# Fitting a nanobody to a helical site on a sigma factor

The helical site on this Streptomyces sigma-70 family RNA polymerase sigma factor posed a mixed chemical problem. Greasy side chains lay beside charged ones, so a binder had to cover the former without stripping the latter of water and leaving them unpaired.

Target: MRRARISDIRIGFEAFCEANREPYVRYAEKWIDDLAEARRCVEAVFDALEPRWVSVLGTQSPAARVWKDLRAEAAHRTPDVGSPAGKFHAVLRDDQADIVLLHHDLRLPLERAARLMGLDRPIAQALLRGAERDLSERFEA

Starting nanobody: EVQLVESGGGVVQPGGSLRLSCVASRITSIIYVVAWYRQTPGNQRDWLATIFITGRTNYADSVKGRFTVSRDNAKNTVYLQMNSLRPEDTALYYCRDLILDYWGQGTLVTVSS

Predicted structure:
């Protein structure tokens, strides 16, 4: 591999990790309830991502691909249960639960939450409205 | 550890009013779907009202028109306004987060002349 291309790829990957590490850890903590393990979860996601970074950059939404991996890894590290994220995911579709956790629980602006999930803002708004409707139907009956 | 704390209970005459509060402590999460219950000795807890994060509410027929539930999302607090209180409203009142399944310790309301 050429030295310049390797350097550019690594700089881009490191910038992605730097930008997303903190909110990813905050999200993982909603599944895992252990900061050290949540940090290990996020680093495992980044470690698995590094060799595939060029391929992921070729997709339409790299953030969405990495977000799916983060959710799967956090859920895998959570035995059955009782975590806040697990409980939201039990009553909502996965994308609905995630946008609700990011926007309402972690108090991220909707645009920021959407960007982390690799979604356009109108789609994120529709997910929030759908989540509110589904929760109303579930707990009214 | 997460804890819900009820407050505002006390002794009041029939026809009086009380406002109960339910505050989430030691958490940064907002209370998404909260319900109020009450319990008299020897009986099951009775559901009274539910409030959603959007402000939408539902009430049991026994309290509809007399009780109003509201919320202040900035303070992570839910309220139960109880008006036209009757002796049969005497009970221990609880709040519960229906998604996370957290309960408070309860606050006592006594309605007596």
């Amino acid at each position: 591999m050429r030295r310049a291309r390797i350097s550019d790829i690594r700089i881009g990957f490191e910038a992605f990790c730097e930008a997303n590490r903190e909110p990813y850890v905050r999200y993982a903590e909603k599944w895992i309830d252990d900061l050290a393990e949540a940090r290990r979860c996020v680093e495992a996601v980044f470690d698995a991502l590094e060799p595939r970074w060029v391929s992921v950059l070729g997709t339409q939404s790299p953030a969405a691909r990495v977000w799916k991996d983060l959710r799967a890894e956090a859920a895998h590290r959570t035995p059955d249960v009782g975590s806040p994220a697990g409980k939201f995911h039990a009553v909502l579709r996965d994308d609905q639960a995630d946008i609700v956790l990011l926007h309402h629980d972690l108090r991220l602006p909707l645009e920021r939450a959407a960007r982390l999930m690799g979604l356009d803002r109108p789609i994120a708004q529709a997910l929030l409205r759908g989540a509110e409707r589904d929760l109303s139907e579930r707990f009214e009956a | 550890e997460v804890q819900l704390v009820e407050s505002g209970g006390g002794v009041v005459q029939p026809g009086g009013s009380l406002r109960l509060s339910c505050v989430a402590s030691r958490i940064t999460s907002i209370i998404y779907v909260v319900a109020w219950y009450r319990q008299t000795p020897g009986n099951q807890r009775d559901w009274l009202a539910t409030i959603f994060i959007t402000g939408r509410t539902n009430y049991a027929d026994s309290v509809k028109g007399r009780f109003t539930v509201s919320r202040d999302n900035a303070k992570n607090t839910v309220y139960l306004q109880m008006n036209s209180l009757r002796p049969e409203d005497t009970a221990l009142y609880y709040c519960r987060d229906l998604i996370l399944d957290y309960w408070g310790q309860g606050t006592l309301v006594t309605v007596s002349s």

Every structure, gain, loss and tie described here was estimated by computation, not measured. Numbering is sequential along each chain, not by an antibody scheme. Each round made swaps in the reference, the best nanobody so far.

1. T28I, F52Q and I53L were predicted to impair binding. In the starting nanobody, the backbone of CDR1 Thr28 hydrogen-bonded to target Arg107, while CDR2 Phe52 lay against target Leu135 and Ser136, and CDR2 Ile53 against target His104. The variant could not be placed reliably, so its contacts offered no explanation.

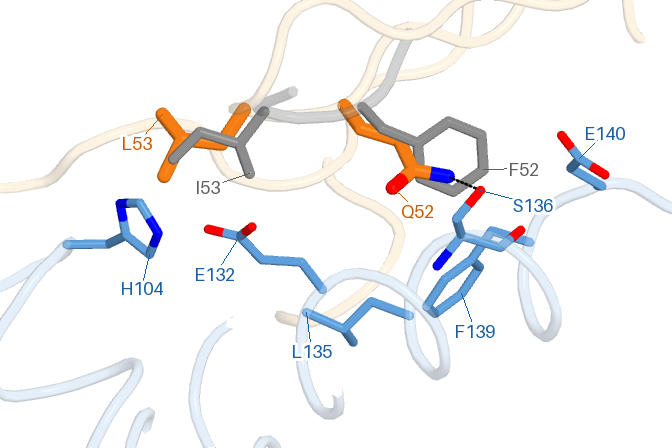
F52Q and I53L near target His104, Leu135 and Ser136, with old side chains gray, new ones orange and target residues blue. Throughout, dashed lines are the polar contacts of just the one model drawn; the text follows the consensus of the predictions, so the two can differ.

2. With I53L, R56Y and L98G, predicted affinity increased greatly, and this design became the reference. In CDR2, Leu53 kept the contact with target His104, and position 56 traded a salt bridge to target Glu140 for packing against target Glu132. CDR3 Gly98 only grazed target Phe139, where leucine had packed. Binder Ser29, Ile30 and Ala35 gained contacts with target Pro84, Phe88 and Phe139, respectively, while binder Phe52, Thr54 and Ile99 lost some packing. Removing bulk at 98 may have let the loops settle differently, but no swap was tested alone.

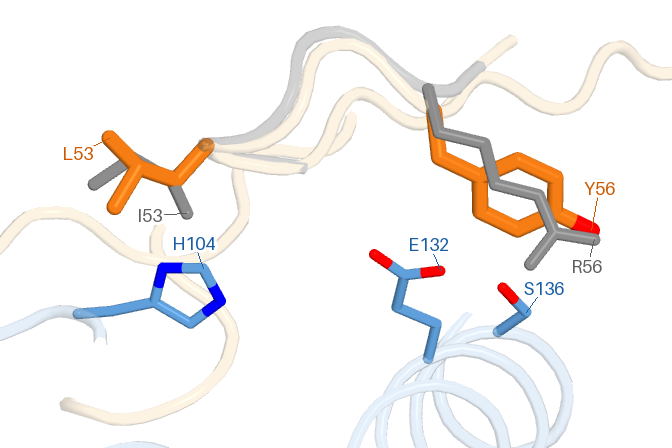
R56Y and I53L near target His104, Glu132 and Ser136, with the old binder overlaid on the new pose.

3. F52Y, R96F and I99V underperformed badly in silico, yielding no dependable complex. Binder Phe52 had rested on target Glu132 and Leu135, CDR3 Arg96 on target Phe139, and CDR3 Ile99 on target Lys87, Phe88 and Leu135. Burying a new hydroxyl at 52 or shortening the side chain at 99 could have disturbed this packing.

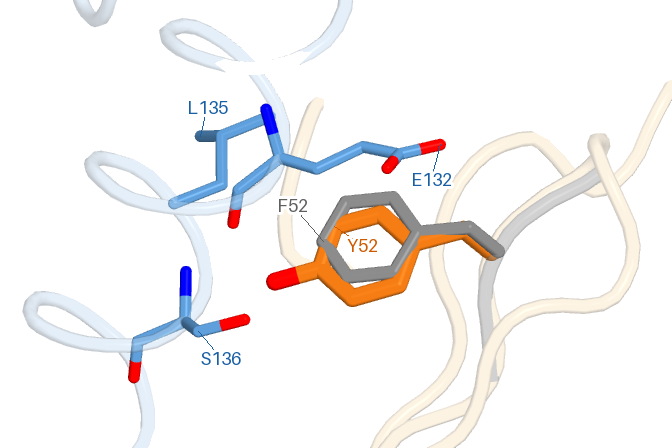
F52Y near target Glu132, Leu135 and Ser136, with the variant overlaid on the earlier pose.

4. The CDR1 swaps S29N, Y32L and V33D were predicted to be strongly deleterious, and the binding mode became uncertain. Binder Ser29 had touched target Pro84, and binder Tyr32 had nestled among target Phe88, Val100, His104 and Leu135, which leucine might cover less fully. Binder Val33 had met target Phe139, whose nonpolar ring would offer a carboxylate little compensation for lost water.

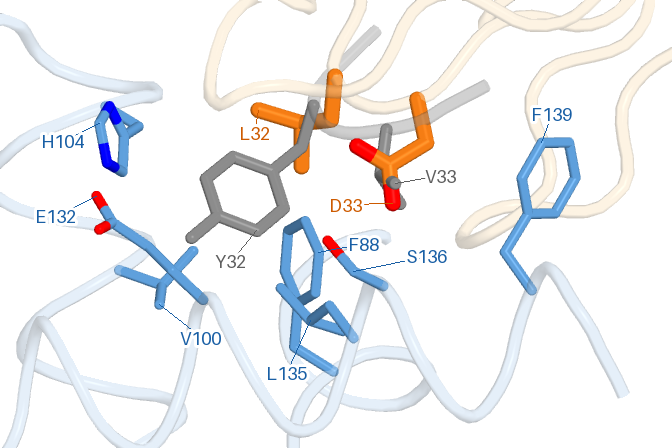
Y32L and V33D near target Phe88, Val100, His104, Leu135 and Phe139.

5. A variant carrying A35M, R96I and I99T was predicted to bind more weakly. It adopted a different pose, in which binder position 35 moved from target Phe139 to His104, and position 96 left Phe139 without finding a stable partner. Binder Thr99 merely brushed target His104 and Glu132, whereas isoleucine had packed around target Phe88. Giving up those hydrophobic contacts was a plausible cost.

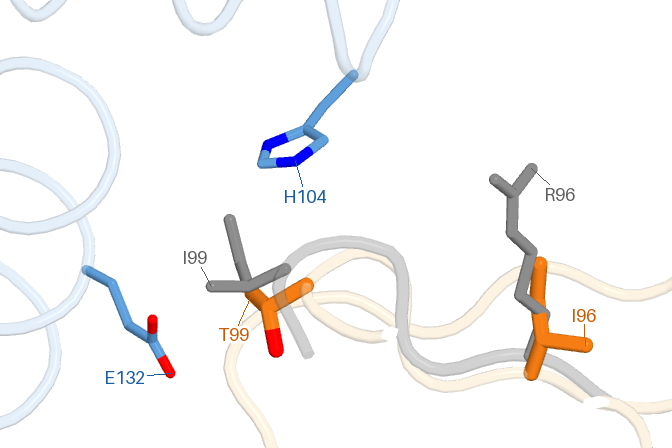
I99T and R96I with target His104 and Glu132, the old binder overlaid on the new pose.

6. After S29A and N58D, predicted affinity decreased sharply. Binder position 29 lost its contact with target Pro84, and binder Tyr56 came off target Glu132. CDR2 Asn58 had hydrogen-bonded to target Ser136, whereas aspartate put a negative charge near target Glu140, suggesting that repulsion contributed.

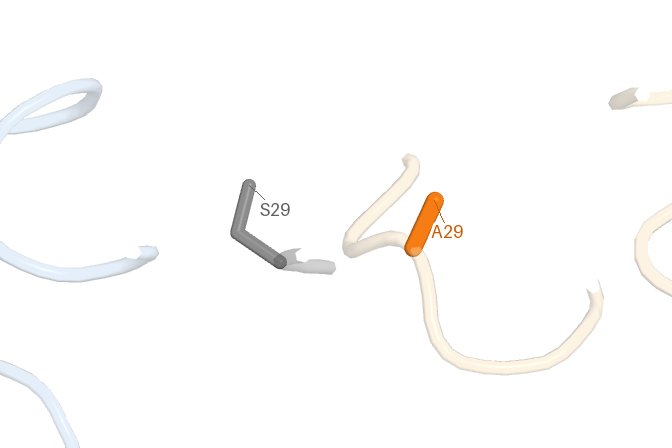
S29A, with the old binder overlaid on the new pose and no target residue close enough to draw.

7. L53K and Y56S were predicted to improve binding, and both entered the reference. Binder Lys53 only skimmed target His104, where leucine had packed, but binder Ser56 replaced tyrosine's packing against target Glu132 with a hydrogen bond. A small hydroxyl donor suits a carboxylate, and that gain may have outweighed the looser contact at 53.

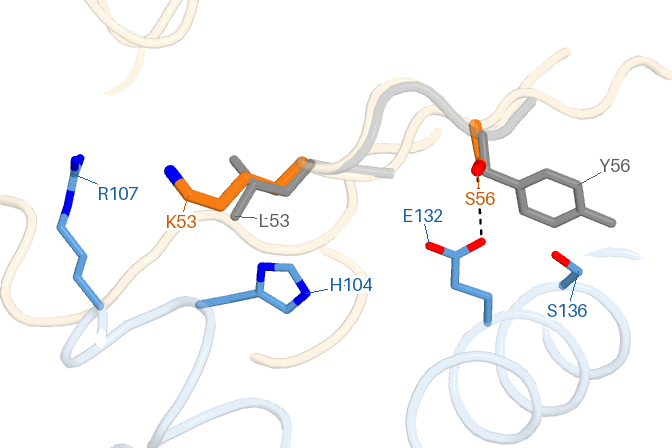
Y56S and L53K near target His104, Arg107, Glu132 and Ser136.

8. Y32S, T54S and G98R were predicted to impair binding severely, and no trustworthy pose emerged. Serine at 32 removed the ring that had sat between target Phe88 and His104, while the swap at 54 altered a hydrogen-bond partner of target Glu132. Arginine at 98 added bulk and charge where glycine had approached target Phe139. Any of these could have mattered.

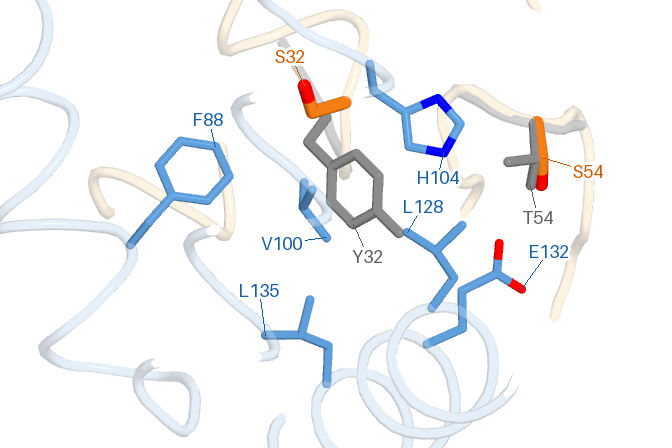
Y32S and T54S near target Phe88, His104, Glu132 and Leu135, with the variant overlaid on the earlier pose.

9. Combining S29L, F52V and G98W greatly decreased predicted affinity. The variant's placement was unresolved, leaving only the old contacts as clues. Leucine could not reproduce the side-chain hydrogen bond from binder Ser29 to target Asp105, valine offered less surface to target Glu132 and Leu135, and tryptophan may have crowded target Phe139.

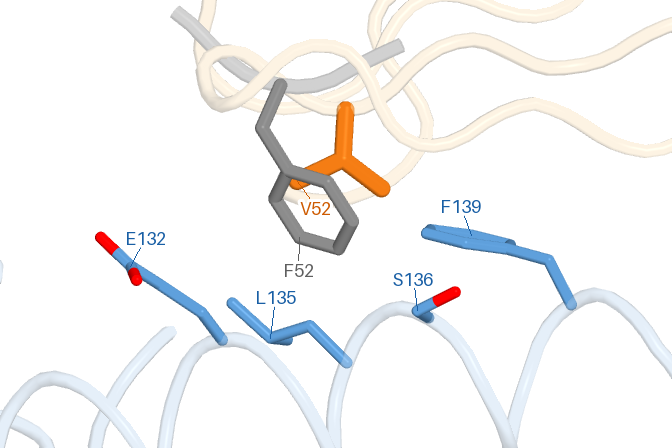
F52V near target Glu132, Leu135, Ser136 and Phe139.

10. With S29H, T50W and L100D, the nanobody was predicted to bind far more weakly. CDR2 Trp50 extended threonine's contact with target Phe139 to Glu132 and Ser136, and CDR3 Asp100 added a salt bridge to target Lys87. However, binder position 29 lost target Pro84 and Asp105, binder Ile30 left target Phe88, and binder Ser56 and Asn58 lost their hydrogen bonds. The new contacts apparently did not repay these losses.

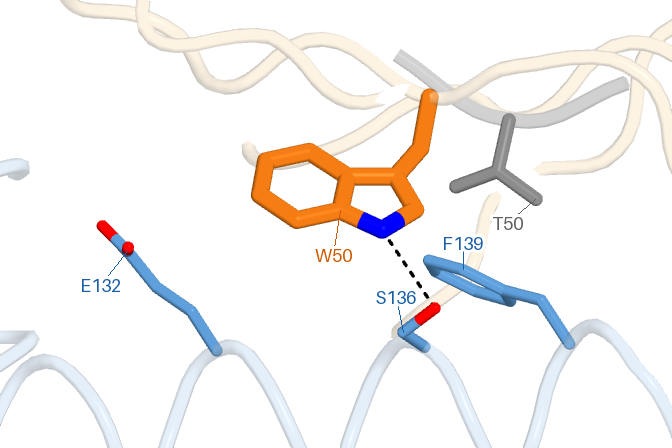
T50W near target Glu132, Ser136 and Phe139.

11. A35V, R96Y and I99R underperformed in silico by a wide margin, with no credible arrangement of the complex. Binder Ala35 had packed against target Phe139, which binder Arg96 touched lightly. Arginine at 99 might have struggled to replace isoleucine, bringing a positive charge to target Lys87 and the greasy Phe88 and Leu135.

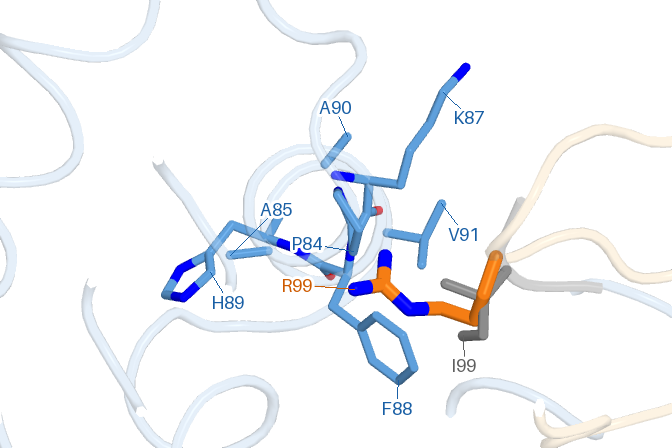
I99R near target Pro84, Lys87, Phe88 and Val91, with the variant overlaid on the earlier pose.

12. S56R and L100N together were predicted to be roughly neutral and were not retained. Binder Arg56 replaced serine's hydrogen bond to target Glu132 with a salt bridge, while binder Asn100 kept leucine's packing against target Lys87 and added a hydrogen bond. Salt bridges carry a desolvation cost, which may explain the lack of net gain.

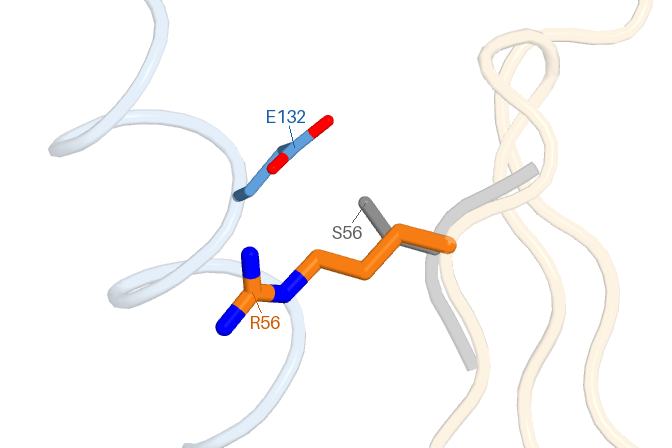
S56R beside target Glu132.

13. S29W and A35P left predicted affinity about unchanged, so the reference stood. Binder Trp29 kept target Pro84 and reached target Lys30 but lost the hydrogen bond to target Asp105, which bonded to the backbone of binder Ile30 instead. Binder Pro35 met target Phe139 as alanine had. The gains and losses may have balanced.

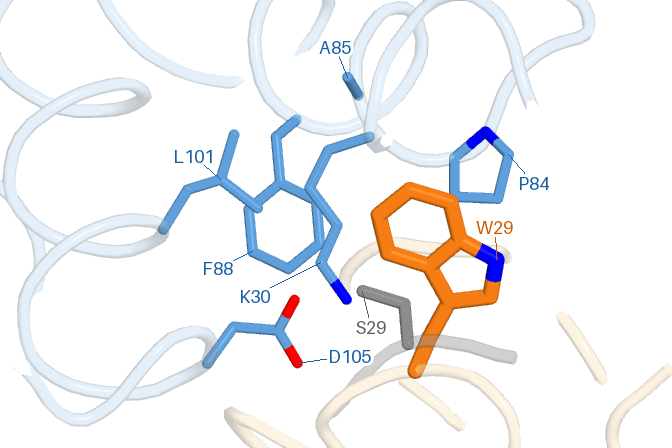
S29W near target Lys30, Pro84, Phe88 and Asp105.

14. K53L with L100N outperformed the reference in silico and replaced it. Binder Leu53 restored packing against target His104, binder Asn100 again hydrogen-bonded to target Lys87, and binder Arg96 settled onto target Phe139. Leucine suits the face of a ring and an amide oxygen suits lysine's amino group, so either swap could have helped.

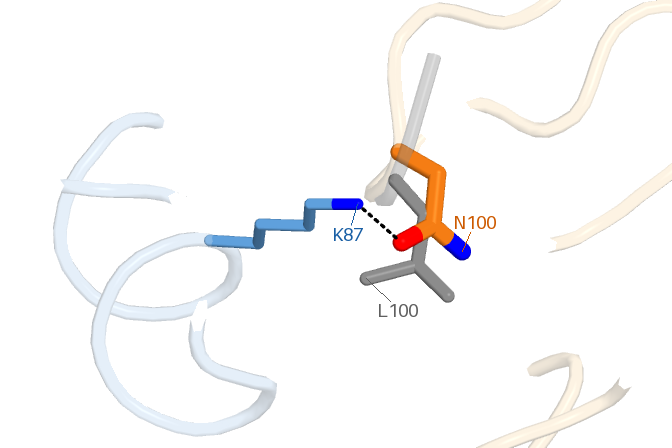
L100N beside target Lys87.

15. F52I and G98I were predicted to be highly deleterious, and the variant found no reliable position. Isoleucine at 52 removed the flat ring lying against target Glu132 and Leu135. At 98, it added a branched side chain where glycine had just reached target Val91 and Phe139, possibly crowding the interface or restricting the loop.

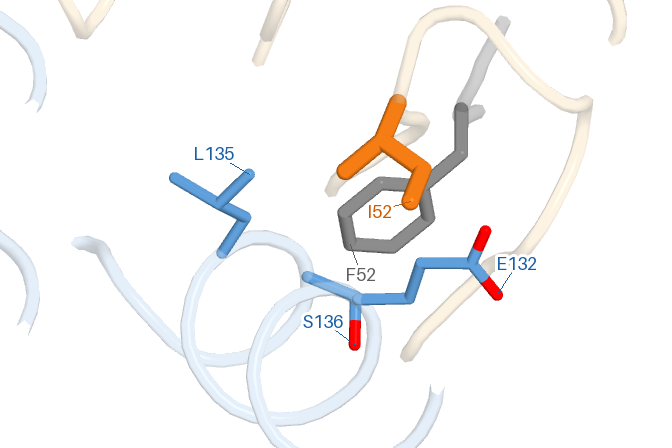
F52I near target Glu132, Leu135 and Ser136.

16. For I30V and T54Y, predicted affinity decreased steeply. CDR1 Ile30 had packed against target Phe88, His104 and Asp105, but the shorter valine held no lasting contact. Binder Tyr54 lay against target His104, giving up threonine's hydrogen bond to target Glu132. Both losses may have counted.

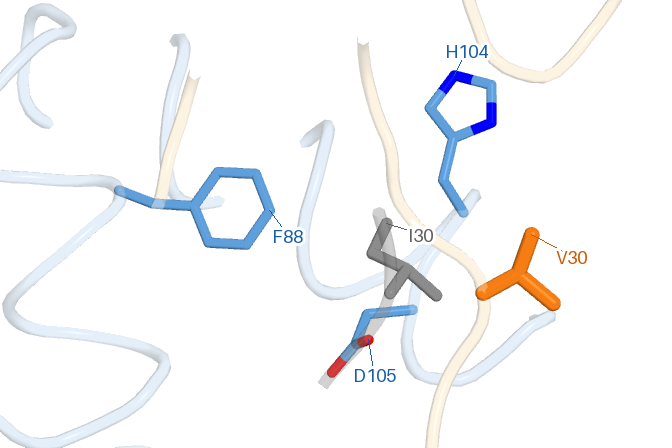
I30V near target Phe88, His104 and Asp105.

The best design overall came from round 14. It carried I53L, R56S, L98G and L100N and was predicted to bind far more tightly than the starting nanobody.

Final nanobody: EVQLVESGGGVVQPGGSLRLSCVASRITSIIYVVAWYRQTPGNQRDWLATIFLTGSTNYADSVKGRFTVSRDNAKNTVYLQMNSLRPEDTALYYCRDGINDYWGQGTLVTVSS

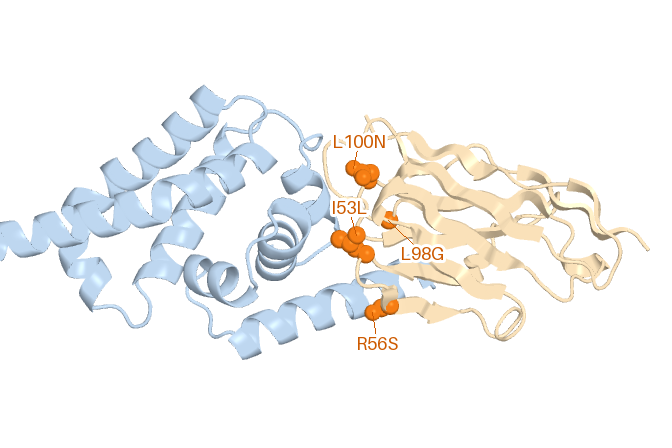
The final complex, with the target pale blue, the binder pale orange and side chains that differ from the start as orange spheres.

For this target, the predictions favored a hydrophobic center edged with compact hydrogen-bonding groups. In the center, aliphatic Ile30, Leu53 and Ile99 and aromatic Tyr32 and Phe52 of the binder covered target Phe88, His104 and Leu135. Binder Val33, Trp47 and Arg96 met target Phe139, with glycine favored nearby at 98. At the edge, binder Ser29 paired with target Asp105, binder Thr54 and Ser56 with target Glu132, binder Asn58 with target Ser136, and binder Asn100 with target Lys87.

The predictions disfavored designs that removed the binder's rings at 32 or 52, shortened 30 or 99, added bulk at 50, 54 or 98, or introduced charge at 33, 58 or 99. Because swaps always came in groups, each of these single-position preferences remained an inference.